The target is a bacterial HicB-like antitoxin domain-containing protein: MTRYLILLEQTEAGFAVQVPDLAISAHGENIEAAKQAATDAIRINLEAYQEAGQQVPAEQAISTHLENPDFKDLLFAFIAA

The starting binder is an antibody Fv, numbered sequentially along each chain: VH: QVQLVQSGAEVKKPGSSVKVSCKASGGTSSFIATSWVRQAPGQGLEWMGWIFPDDGITNYAQKFQGRVIITADESSNTAYMELNSLKSEDTAVYYCAKGLLRPFSGDTYVNTGALGIWGQGTMVTVSS VL: DIVLTQTPLSLPVSLGDQASISCRSSQSLLSSRGNNYLHWYLQKPGQSPKLLIYKASNRLSGVPDRFSGSGSGTDFTLKISRVEAEDLGVYFCSQSFVSSDGTFGAGTKLELK

The predicted pose of the binder on its target:
């Protein structure tokens, strides 16, 4: 259903990952670990919104993120929620 | 084996409009934005604008603001460029092109910023 | 707006020559993370443009290694180490650092002497 854009950047210790629409930052020692960390964080955050009876933040358009100068150089993928 | 197939040549009178289609076939997962670029006879390439099909957001070159409308229909994998209030200087070949994503690992991509595949072009001739 | 200036506009060569084409940008195309958003296309007679090199120096798969791109910031060069007949046509530099009217250079026609 909903897919979240994730942005990744190689670091000395692996990969940093962020989920801009949920303000999530995570890290993994390789791409798959970073993606899994982002997946887990998304699930936890979505469950927290549901449990608190709060609306999940609105997703911004994909083009807004991909054309953002701060994100332009980053790797990207999508994670289904 | 992604191909972009554009609609056929058109002859138009000044003051009219033209709408060119661009259909993607053979899969599109490694390509993202659709751009429109034109080339007047014997001249260089001129960027007109782009659309992200996923969100429908457009960006137009200032020269074409107010005259160009770019749209996309994801269900048919087709993009459209409409140019209004045609003048003789709008005589050109109109190309669609898709932005290239490079796979980095699995389903993780790098946006190259470059136009990876181009349609065959559509000649639009504007004459009285 | 960005202006891309290509030199020369016409480059006559003999087959087997080395060719060098310059593209100069009025603004830096270098991102904060060190990527140059400058690309090279070839348009052969009667054909659509085709991408050769993206982000200054990365050859697209299938492009022969006689093509190389270099440069950073505002000054970029495309080199062809040994020109073959299939290399003739018009070469365009293009920028994607910002979406603007100045996305393409005017072109350099590579042609036989």
């Amino acid at each position: 259903m909903t897919r979240y854009l994730i942005l990744l950047e190689q670091t000395e210790a692996g990969f940093a990952v962020q989920v801009p629409d949920l303000a999530i930052s995570a890290h993994g020692e390789n791409i798959e670990a970073a993606k899994q960390a982002a997946t887990d964080a998304i699930r936890i955050n979505l469950e927290a919104y549901q449990e608190a009876g709060q609306q999940v933040p609105a997703e911004q358009a994909i083009s807004t993120h991909l054309e953002n100068p701060d994100f332009k150089d980053l790797l990207f993928a999508f994670i289904a929620a | 084996q992604v191909q972009l197939v554009q609609s056929g040549a058109e002859v138009k009178k000044p003051g009219s409009s033209v709408k060119v289609s661009c259909k993607a076939s053979g899969g599109t997962s490694s390509f993202i934005a659709t751009s429109w670029v034109r080339q007047a006879p014997g001249q260089g390439l001129e960027w007109m604008g782009w659309i992200f099909p996923d969100d429908g957001i457009t960006n137009y070159a200032q020269k074409f603001q107010g005259r160009v409308i770019i749209t996309a229909d994801e269900s048919s994998n087709t993009a459209y460029m409409e140019l209004n209030s045609l003048k003789s200087e709008d005589t050109a070949v109109y190309y669609c092109a898709k932005g290239l994503l490079r796979p980095f690992s699995g389903d993780t991509y790098v946006n190259t910023g470059a136009l990876g595949i181009w349609g065959q072009g559509t000649m639009v001739t504007v004459s009285s | 707006d960005i202006v891309l200036t290509q030199t020369p506009l016409s480059l006559p060569v003999s087959l087997g020559d080395q060719a060098s084409i310059s593209c100069r940008s009025s603004q830096s195309l270098l991102s904060s993370r060190g990527n140059n958003y400058l690309h090279w296309y070839l348009q052969k007679p009667g054909q659509s443009p085709k991408l050769l090199i993206y982000k200054a120096s990365n050859r697209l798969s299938g492009v022969p290694d006689r093509f190389s791109g270099s440069g950073s910031g505002t000054d970029f060069t495309l080199k062809i180490s040994r020109v073959e007949a299939e290399d003739l046509g018009v070469y365009f530099c293009s920028q994607s650092f910002v979406s603007s009217d100045g996305t393409f250079g005017a072109g350099t026609k590579l042609e036989l002497k």

The site spans target helices bearing Ile31, Lys35 and Ile62 to Lys72, a loop bearing Asp73, and strands bearing Glu9, Leu75 and Phe76. Heavy-chain CDR-H2 meets the helix around target Ser63, heavy-chain CDR-H3 lies along target Leu75 and Phe76, and light-chain CDR-L1 surrounds target Asp73. All structures and binding effects are computed, not measured.

## Step 1

Under heavy-chain p.Thr108Asp and light-chain p.Tyr37Lys, predicted affinity falls sharply. Heavy-chain Asp108 turns a hydrogen bond to target Lys35 into a salt bridge but leaves target Leu75. Light-chain Lys37 pairs with target Asp73 but gives up the tyrosine's packing and backbone hydrogen bond at target Lys72. The new ion pairs apparently cannot repay the lost fit.

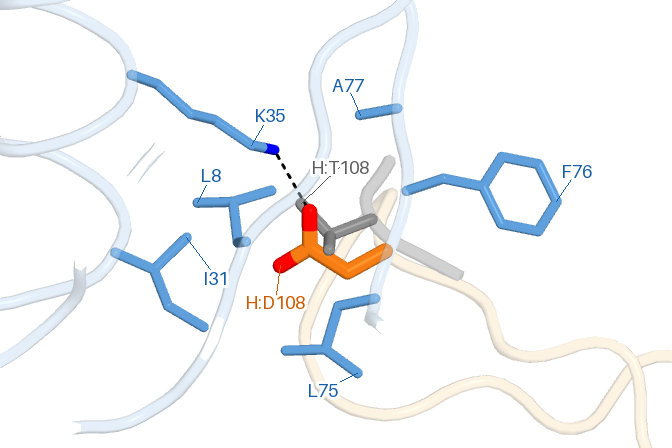
Heavy-chain p.Thr108Asp near target Lys35 and Leu75, with the old side chain gray, the new one orange and target residues blue. Dashes in these pictures mark polar contacts in a single prediction; the description keeps to bonds found in a majority of the models.

## Step 2

The light-chain p.Arg33Ser/p.Phe97Met form is predicted to grip less tightly. Light-chain Arg33 reaches target Glu9, Leu74 and the Asp70 backbone, whereas serine reaches only target Asp73. Light-chain position 97 grazes the target either way, so shortening the arginine is the likelier cost.

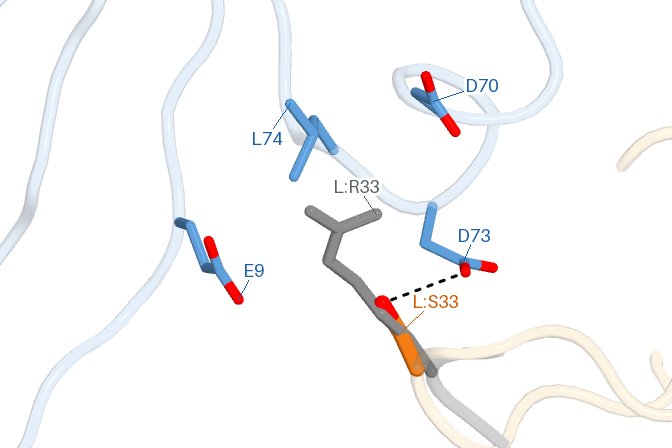
Light-chain p.Arg33Ser near target Glu9, Asp70, Asp73 and Leu74.

## Step 3

Heavy-chain p.Asp54Tyr/p.Leu101Phe/p.Ser105Phe reduces predicted binding. The first two rings keep their existing partners, target Ile62 and Phe76, while the third largely leaves target Ile31. Heavy-chain Thr108 also loses its contacts, suggesting that added bulk disturbs CDR-H3.

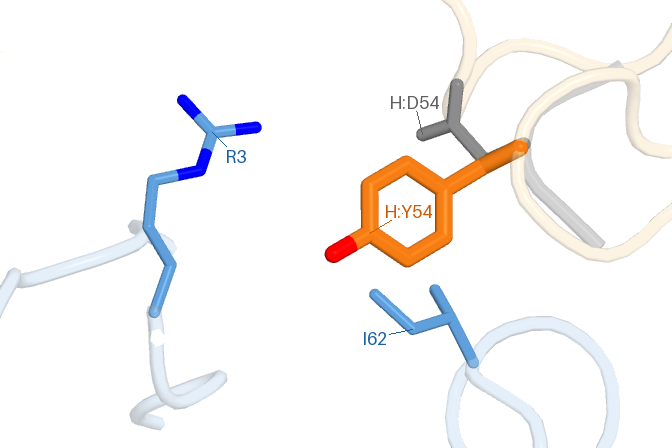
Heavy-chain p.Asp54Tyr near target Arg3 and Ile62.

## Step 4

Computed for heavy-chain p.Tyr109Pro and light-chain p.Ser31Gly/p.Ser99Phe: much weaker binding, with no reliable placement on the target. In the parent sequence, heavy-chain Tyr109 pairs backbone to backbone with target Phe76, and light-chain Ser31 hydrogen-bonds to target Asp73. Proline lacks an amide hydrogen and glycine a hydroxyl, so both bonds may be at risk.

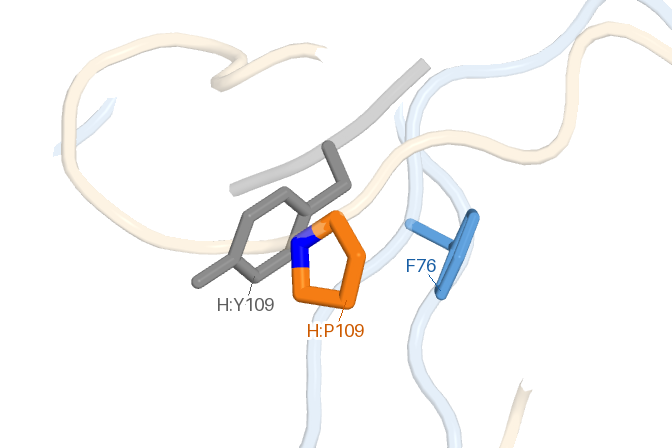
Heavy-chain p.Tyr109Pro near target Phe76, with the variant laid onto the earlier pose.

## Step 5

Under heavy-chain p.Phe52Tyr/p.Thr108Val, predicted affinity rises. Heavy-chain Tyr52 keeps the ring against target Ser63 and Leu66 and adds a hydrogen bond to target Glu67. Heavy-chain Val108 swaps a hydroxyl for a methyl, releasing target Lys35 but nestling against both Ile31 and Leu75. Together with step 1, this suggests that the spot suits a nonpolar group. Both edits enter the parent sequence.

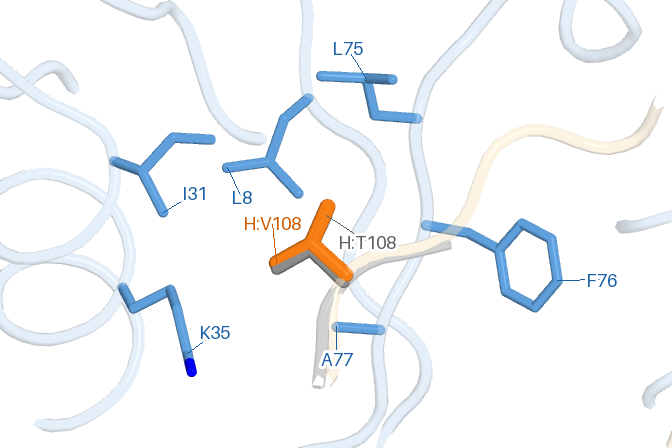
Heavy-chain p.Thr108Val near target Ile31, Lys35 and Leu75.

## Step 6

The form carrying heavy-chain p.Phe31Tyr and light-chain p.Arg33Asn/p.Val98Asp is expected to grip less tightly. Heavy-chain Tyr31 keeps target Phe78 but loses Phe76. Light-chain Asn33 touches only target Asp73, forfeiting the Glu9 salt bridge, and light-chain Asp98 finds no lasting partner. Shorter reach again seems costly.

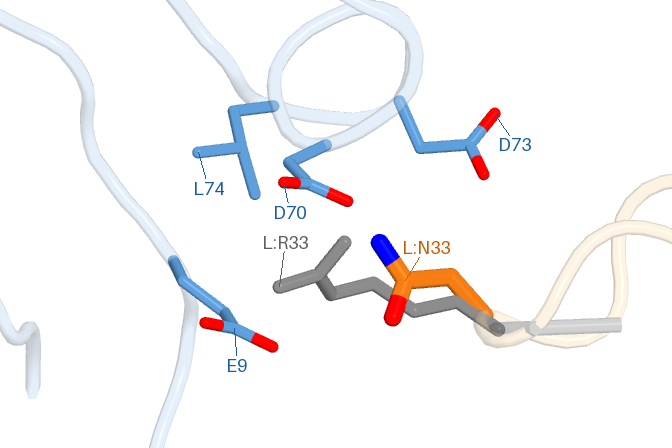
Light-chain p.Arg33Asn near target Glu9, Asp70, Asp73 and Leu74.

## Step 7

Heavy-chain p.Ser30Pro/p.Phe104Ile/p.Asn111Arg boosts predicted binding. Where asparagine merely brushed the target, heavy-chain Arg111 hydrogen-bonds to the backbone of target Leu66 and Phe71 and lies against Leu66 and Phe76. Heavy-chain Ile104 keeps only target Leu75, and heavy-chain Pro30 makes no steady contact. The arginine, with its long stem and many donors, is the likeliest contributor, though it is not tested alone. All three edits join the parent sequence.

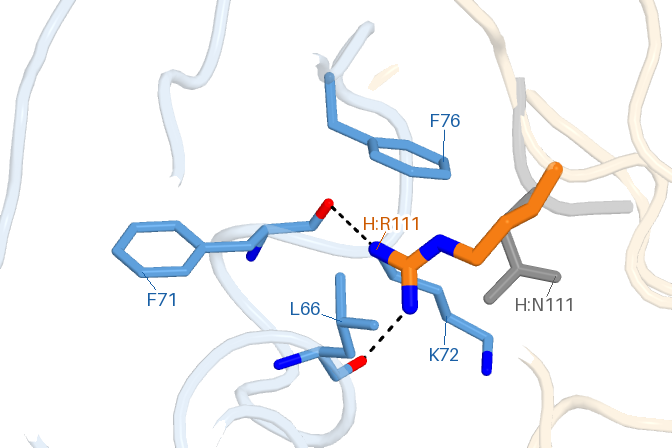
Heavy-chain p.Asn111Arg near target Leu66, Phe71 and Phe76.

## Step 8

Computed for heavy-chain p.Asp107Arg and light-chain p.Ser32Ile: essentially unaltered binding. The charge reversal removes a salt bridge to target Lys35, and light-chain position 32 stays peripheral. That bridge may be dispensable, or offset by a new one between light-chain Arg33 and target Asp73. Neither edit is kept.

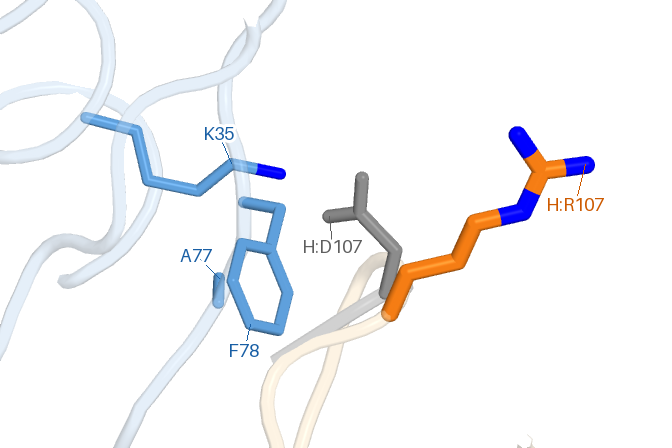
Heavy-chain p.Asp107Arg near target Lys35, Ala77 and Phe78.

## Step 9

Under heavy-chain p.Gly106Pro/p.Arg111Pro and light-chain p.Arg33Asn, predicted affinity drops. Heavy-chain Pro111 rests on target Asp73 to Leu75 but cannot donate the arginine's hydrogen bonds, and light-chain Asn33 again misses target Glu9. A new backbone bond from heavy-chain Pro106 to target Lys35 apparently does not compensate.

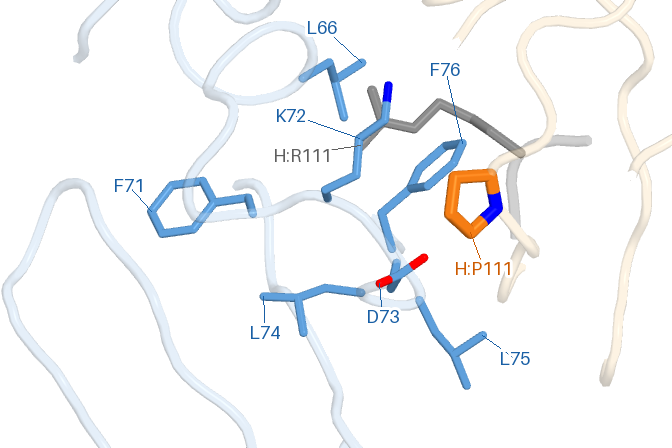
Heavy-chain p.Arg111Pro near target Leu66 and Phe71 to Phe76.

## Step 10

The form with heavy-chain p.Leu101Lys/p.Arg111Tyr and light-chain p.Asn35Asp is predicted to grip far less tightly. Both heavy-chain replacements still touch target Phe76, but the tyrosine loses the arginine's bonds to the target backbone. Light-chain Asp35 replaces a hydrogen-bond partner of target Asp73 with a like charge, probably adding repulsion.

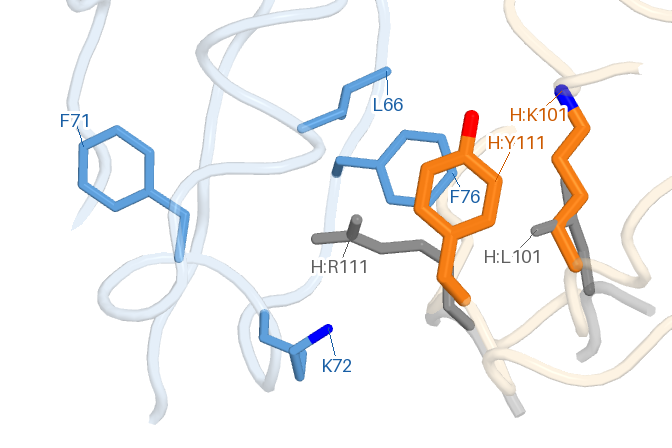
Heavy-chain p.Arg111Tyr/p.Leu101Lys near target Leu66, Phe71 and Phe76.

## Step 11

Heavy-chain p.Asp54Glu with light-chain p.Ser99Arg leaves predicted binding about as it was. The longer acid loses the parent sequence's contacts with target Arg3 and Ile62, while light-chain Arg99 gains a salt bridge to target Glu67. Loss and gain may cancel, and neither edit is retained.

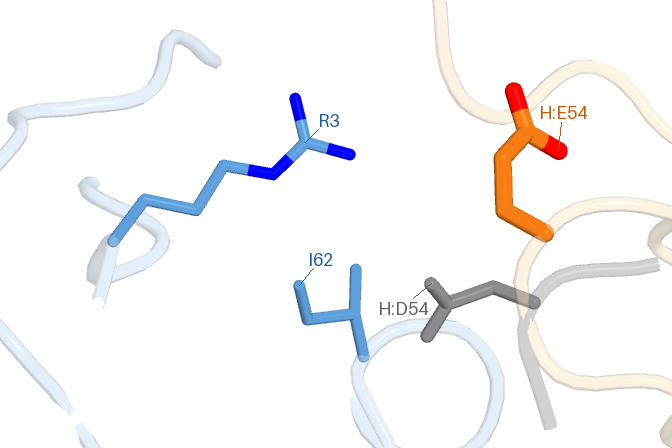
Heavy-chain p.Asp54Glu near target Arg3 and Ile62.

## Step 12

Computed for heavy-chain p.Phe31Ile and light-chain p.Arg33Tyr/p.Phe97Tyr: little change in binding. Heavy-chain Ile31 leaves target Phe78, and light-chain Tyr97 gains a backbone hydrogen bond to target Lys72. Unlike serine or asparagine, light-chain Tyr33 still spans target Glu9, Asp73 and Leu74, hydrogen-bonding to Glu9. Reach may therefore matter more than charge here. The parent sequence stands.

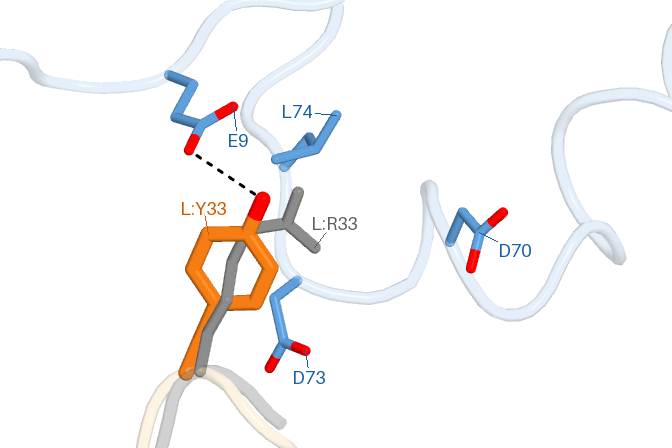
Light-chain p.Arg33Tyr near target Glu9, Asp73 and Leu74.

## Step 13

Under heavy-chain p.Leu101Ile/p.Ser105His, predicted affinity holds roughly steady. Isoleucine preserves the nonpolar contact with target Phe76, and histidine, like serine, touches target Ile31 and hydrogen-bonds to Glu32. Similar interactions plausibly explain the similar result, and the edits are set aside.

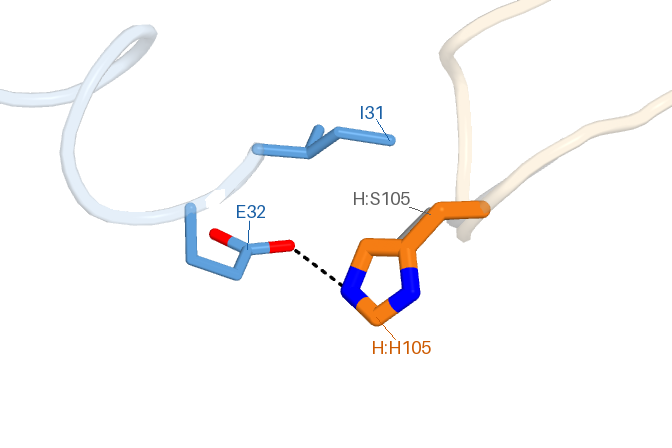
Heavy-chain p.Ser105His near target Ile31 and Glu32.

## Step 14

The form bearing heavy-chain p.Tyr52Lys/p.Ile57Phe and light-chain p.Arg33Asn is modelled as gripping far less tightly. Heavy-chain Lys52 hydrogen-bonds to target Thr64 instead of Glu67 and leaves Leu66, while heavy-chain Phe57 finds no stable contact. Heavy-chain Trp50 and Asp54 also lose partners, suggesting that CDR-H2 shifts without the tyrosine ring. Light-chain Asn33 again reaches only target Asp73.

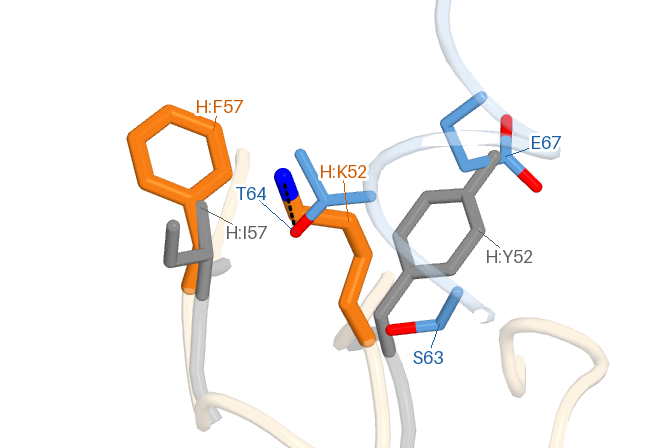
Heavy-chain p.Tyr52Lys/p.Ile57Phe near target Ser63, Thr64 and Glu67, with the old binder laid onto the new pose.

## Step 15

Heavy-chain p.Tyr52Ile/p.Asp107Val with light-chain p.Tyr37Glu greatly reduces predicted binding. Heavy-chain Ile52 retains only target Ser63, and heavy-chain Val107 cannot pair with target Lys35. Light-chain Glu37 abandons target Lys72 and brings negative charge beside Asp73. Given step 8, the two tyrosine replacements are the likelier causes.

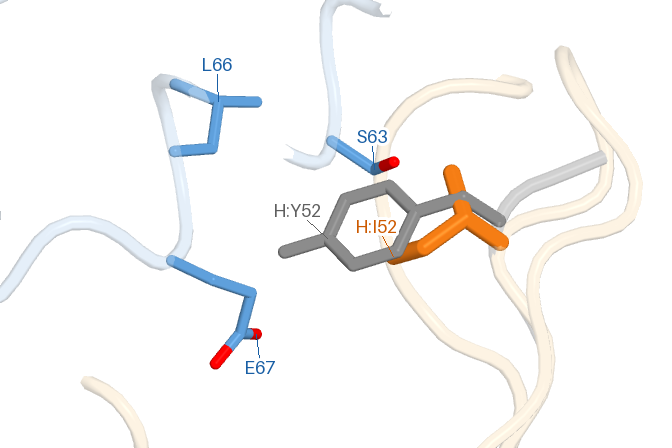
Heavy-chain p.Tyr52Ile near target Ser63, Leu66 and Glu67.

## Step 16

Computed for heavy-chain p.Asp54Tyr/p.Asp55Ser and light-chain p.Ser96Ala: weaker binding. Heavy-chain Tyr54 loses target Arg3 and Ile62. Heavy-chain Ser55 still bonds to target Ser63 but drops the aspartate's hydrogen bonds to the backbone of Ile62 and Ser63, where a carboxylate probably suits the start of the helix. Light-chain Ala96 and Tyr37 both lose hold of target Lys72, so the cost may be shared.

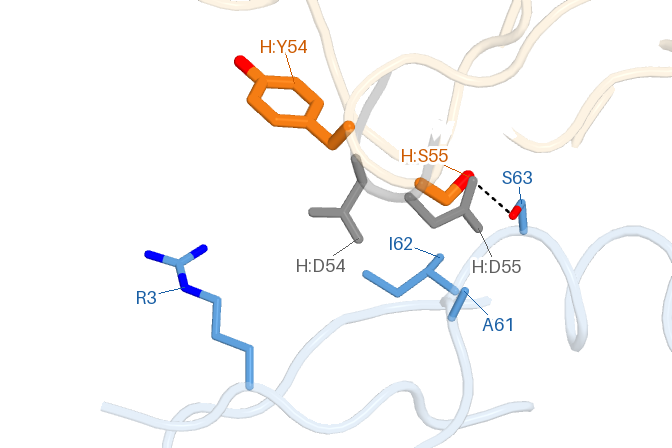
Heavy-chain p.Asp55Ser/p.Asp54Tyr near target Arg3 and Ala61 to Ser63.

## The resulting design

The best design, from step 7, carries heavy-chain p.Ser30Pro/p.Phe52Tyr/p.Phe104Ile/p.Thr108Val/p.Asn111Arg. It has a confidently modelled interface and is predicted to bind far better than the start.

Its sequence is: VH: QVQLVQSGAEVKKPGSSVKVSCKASGGTSPFIATSWVRQAPGQGLEWMGWIYPDDGITNYAQKFQGRVIITADESSNTAYMELNSLKSEDTAVYYCAKGLLRPISGDVYVRTGALGIWGQGTMVTVSS VL: DIVLTQTPLSLPVSLGDQASISCRSSQSLLSSRGNNYLHWYLQKPGQSPKLLIYKASNRLSGVPDRFSGSGSGTDFTLKISRVEAEDLGVYFCSQSFVSSDGTFGAGTKLELK

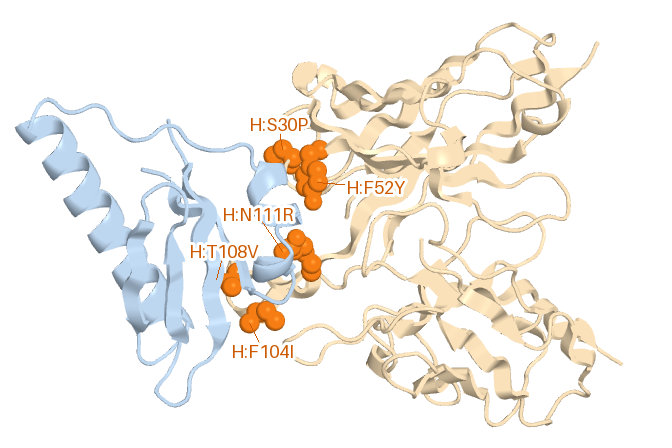
The final complex, with the target pale blue, the binder pale orange and side chains that differ from the start as orange spheres.

## What the target wants

Edits always came in groups, so each position's role is inferred. In CDR-H3, the predictions favor nonpolar side chains at heavy-chain 101, 104, 108 and 110 against target Ile31, Leu75 and Phe76. They also favor backbone pairing at heavy-chain 109 and an arginine at 111 that reaches the target backbone. In CDR-H2, they favor tyrosine at heavy-chain 52 against target Leu66 and Glu67, and aspartate at 55 beside target Ser63.

Around target Asp73, they favor neutral hydrogen-bond donors in light-chain Ser31, Asn35 and Tyr37, with arginine or tyrosine at light-chain 33 to reach target Glu9. They disfavor acids beside target Asp73, short side chains at light-chain 33, proline at heavy-chain 109 or 111, and salt bridges gained at the expense of close packing.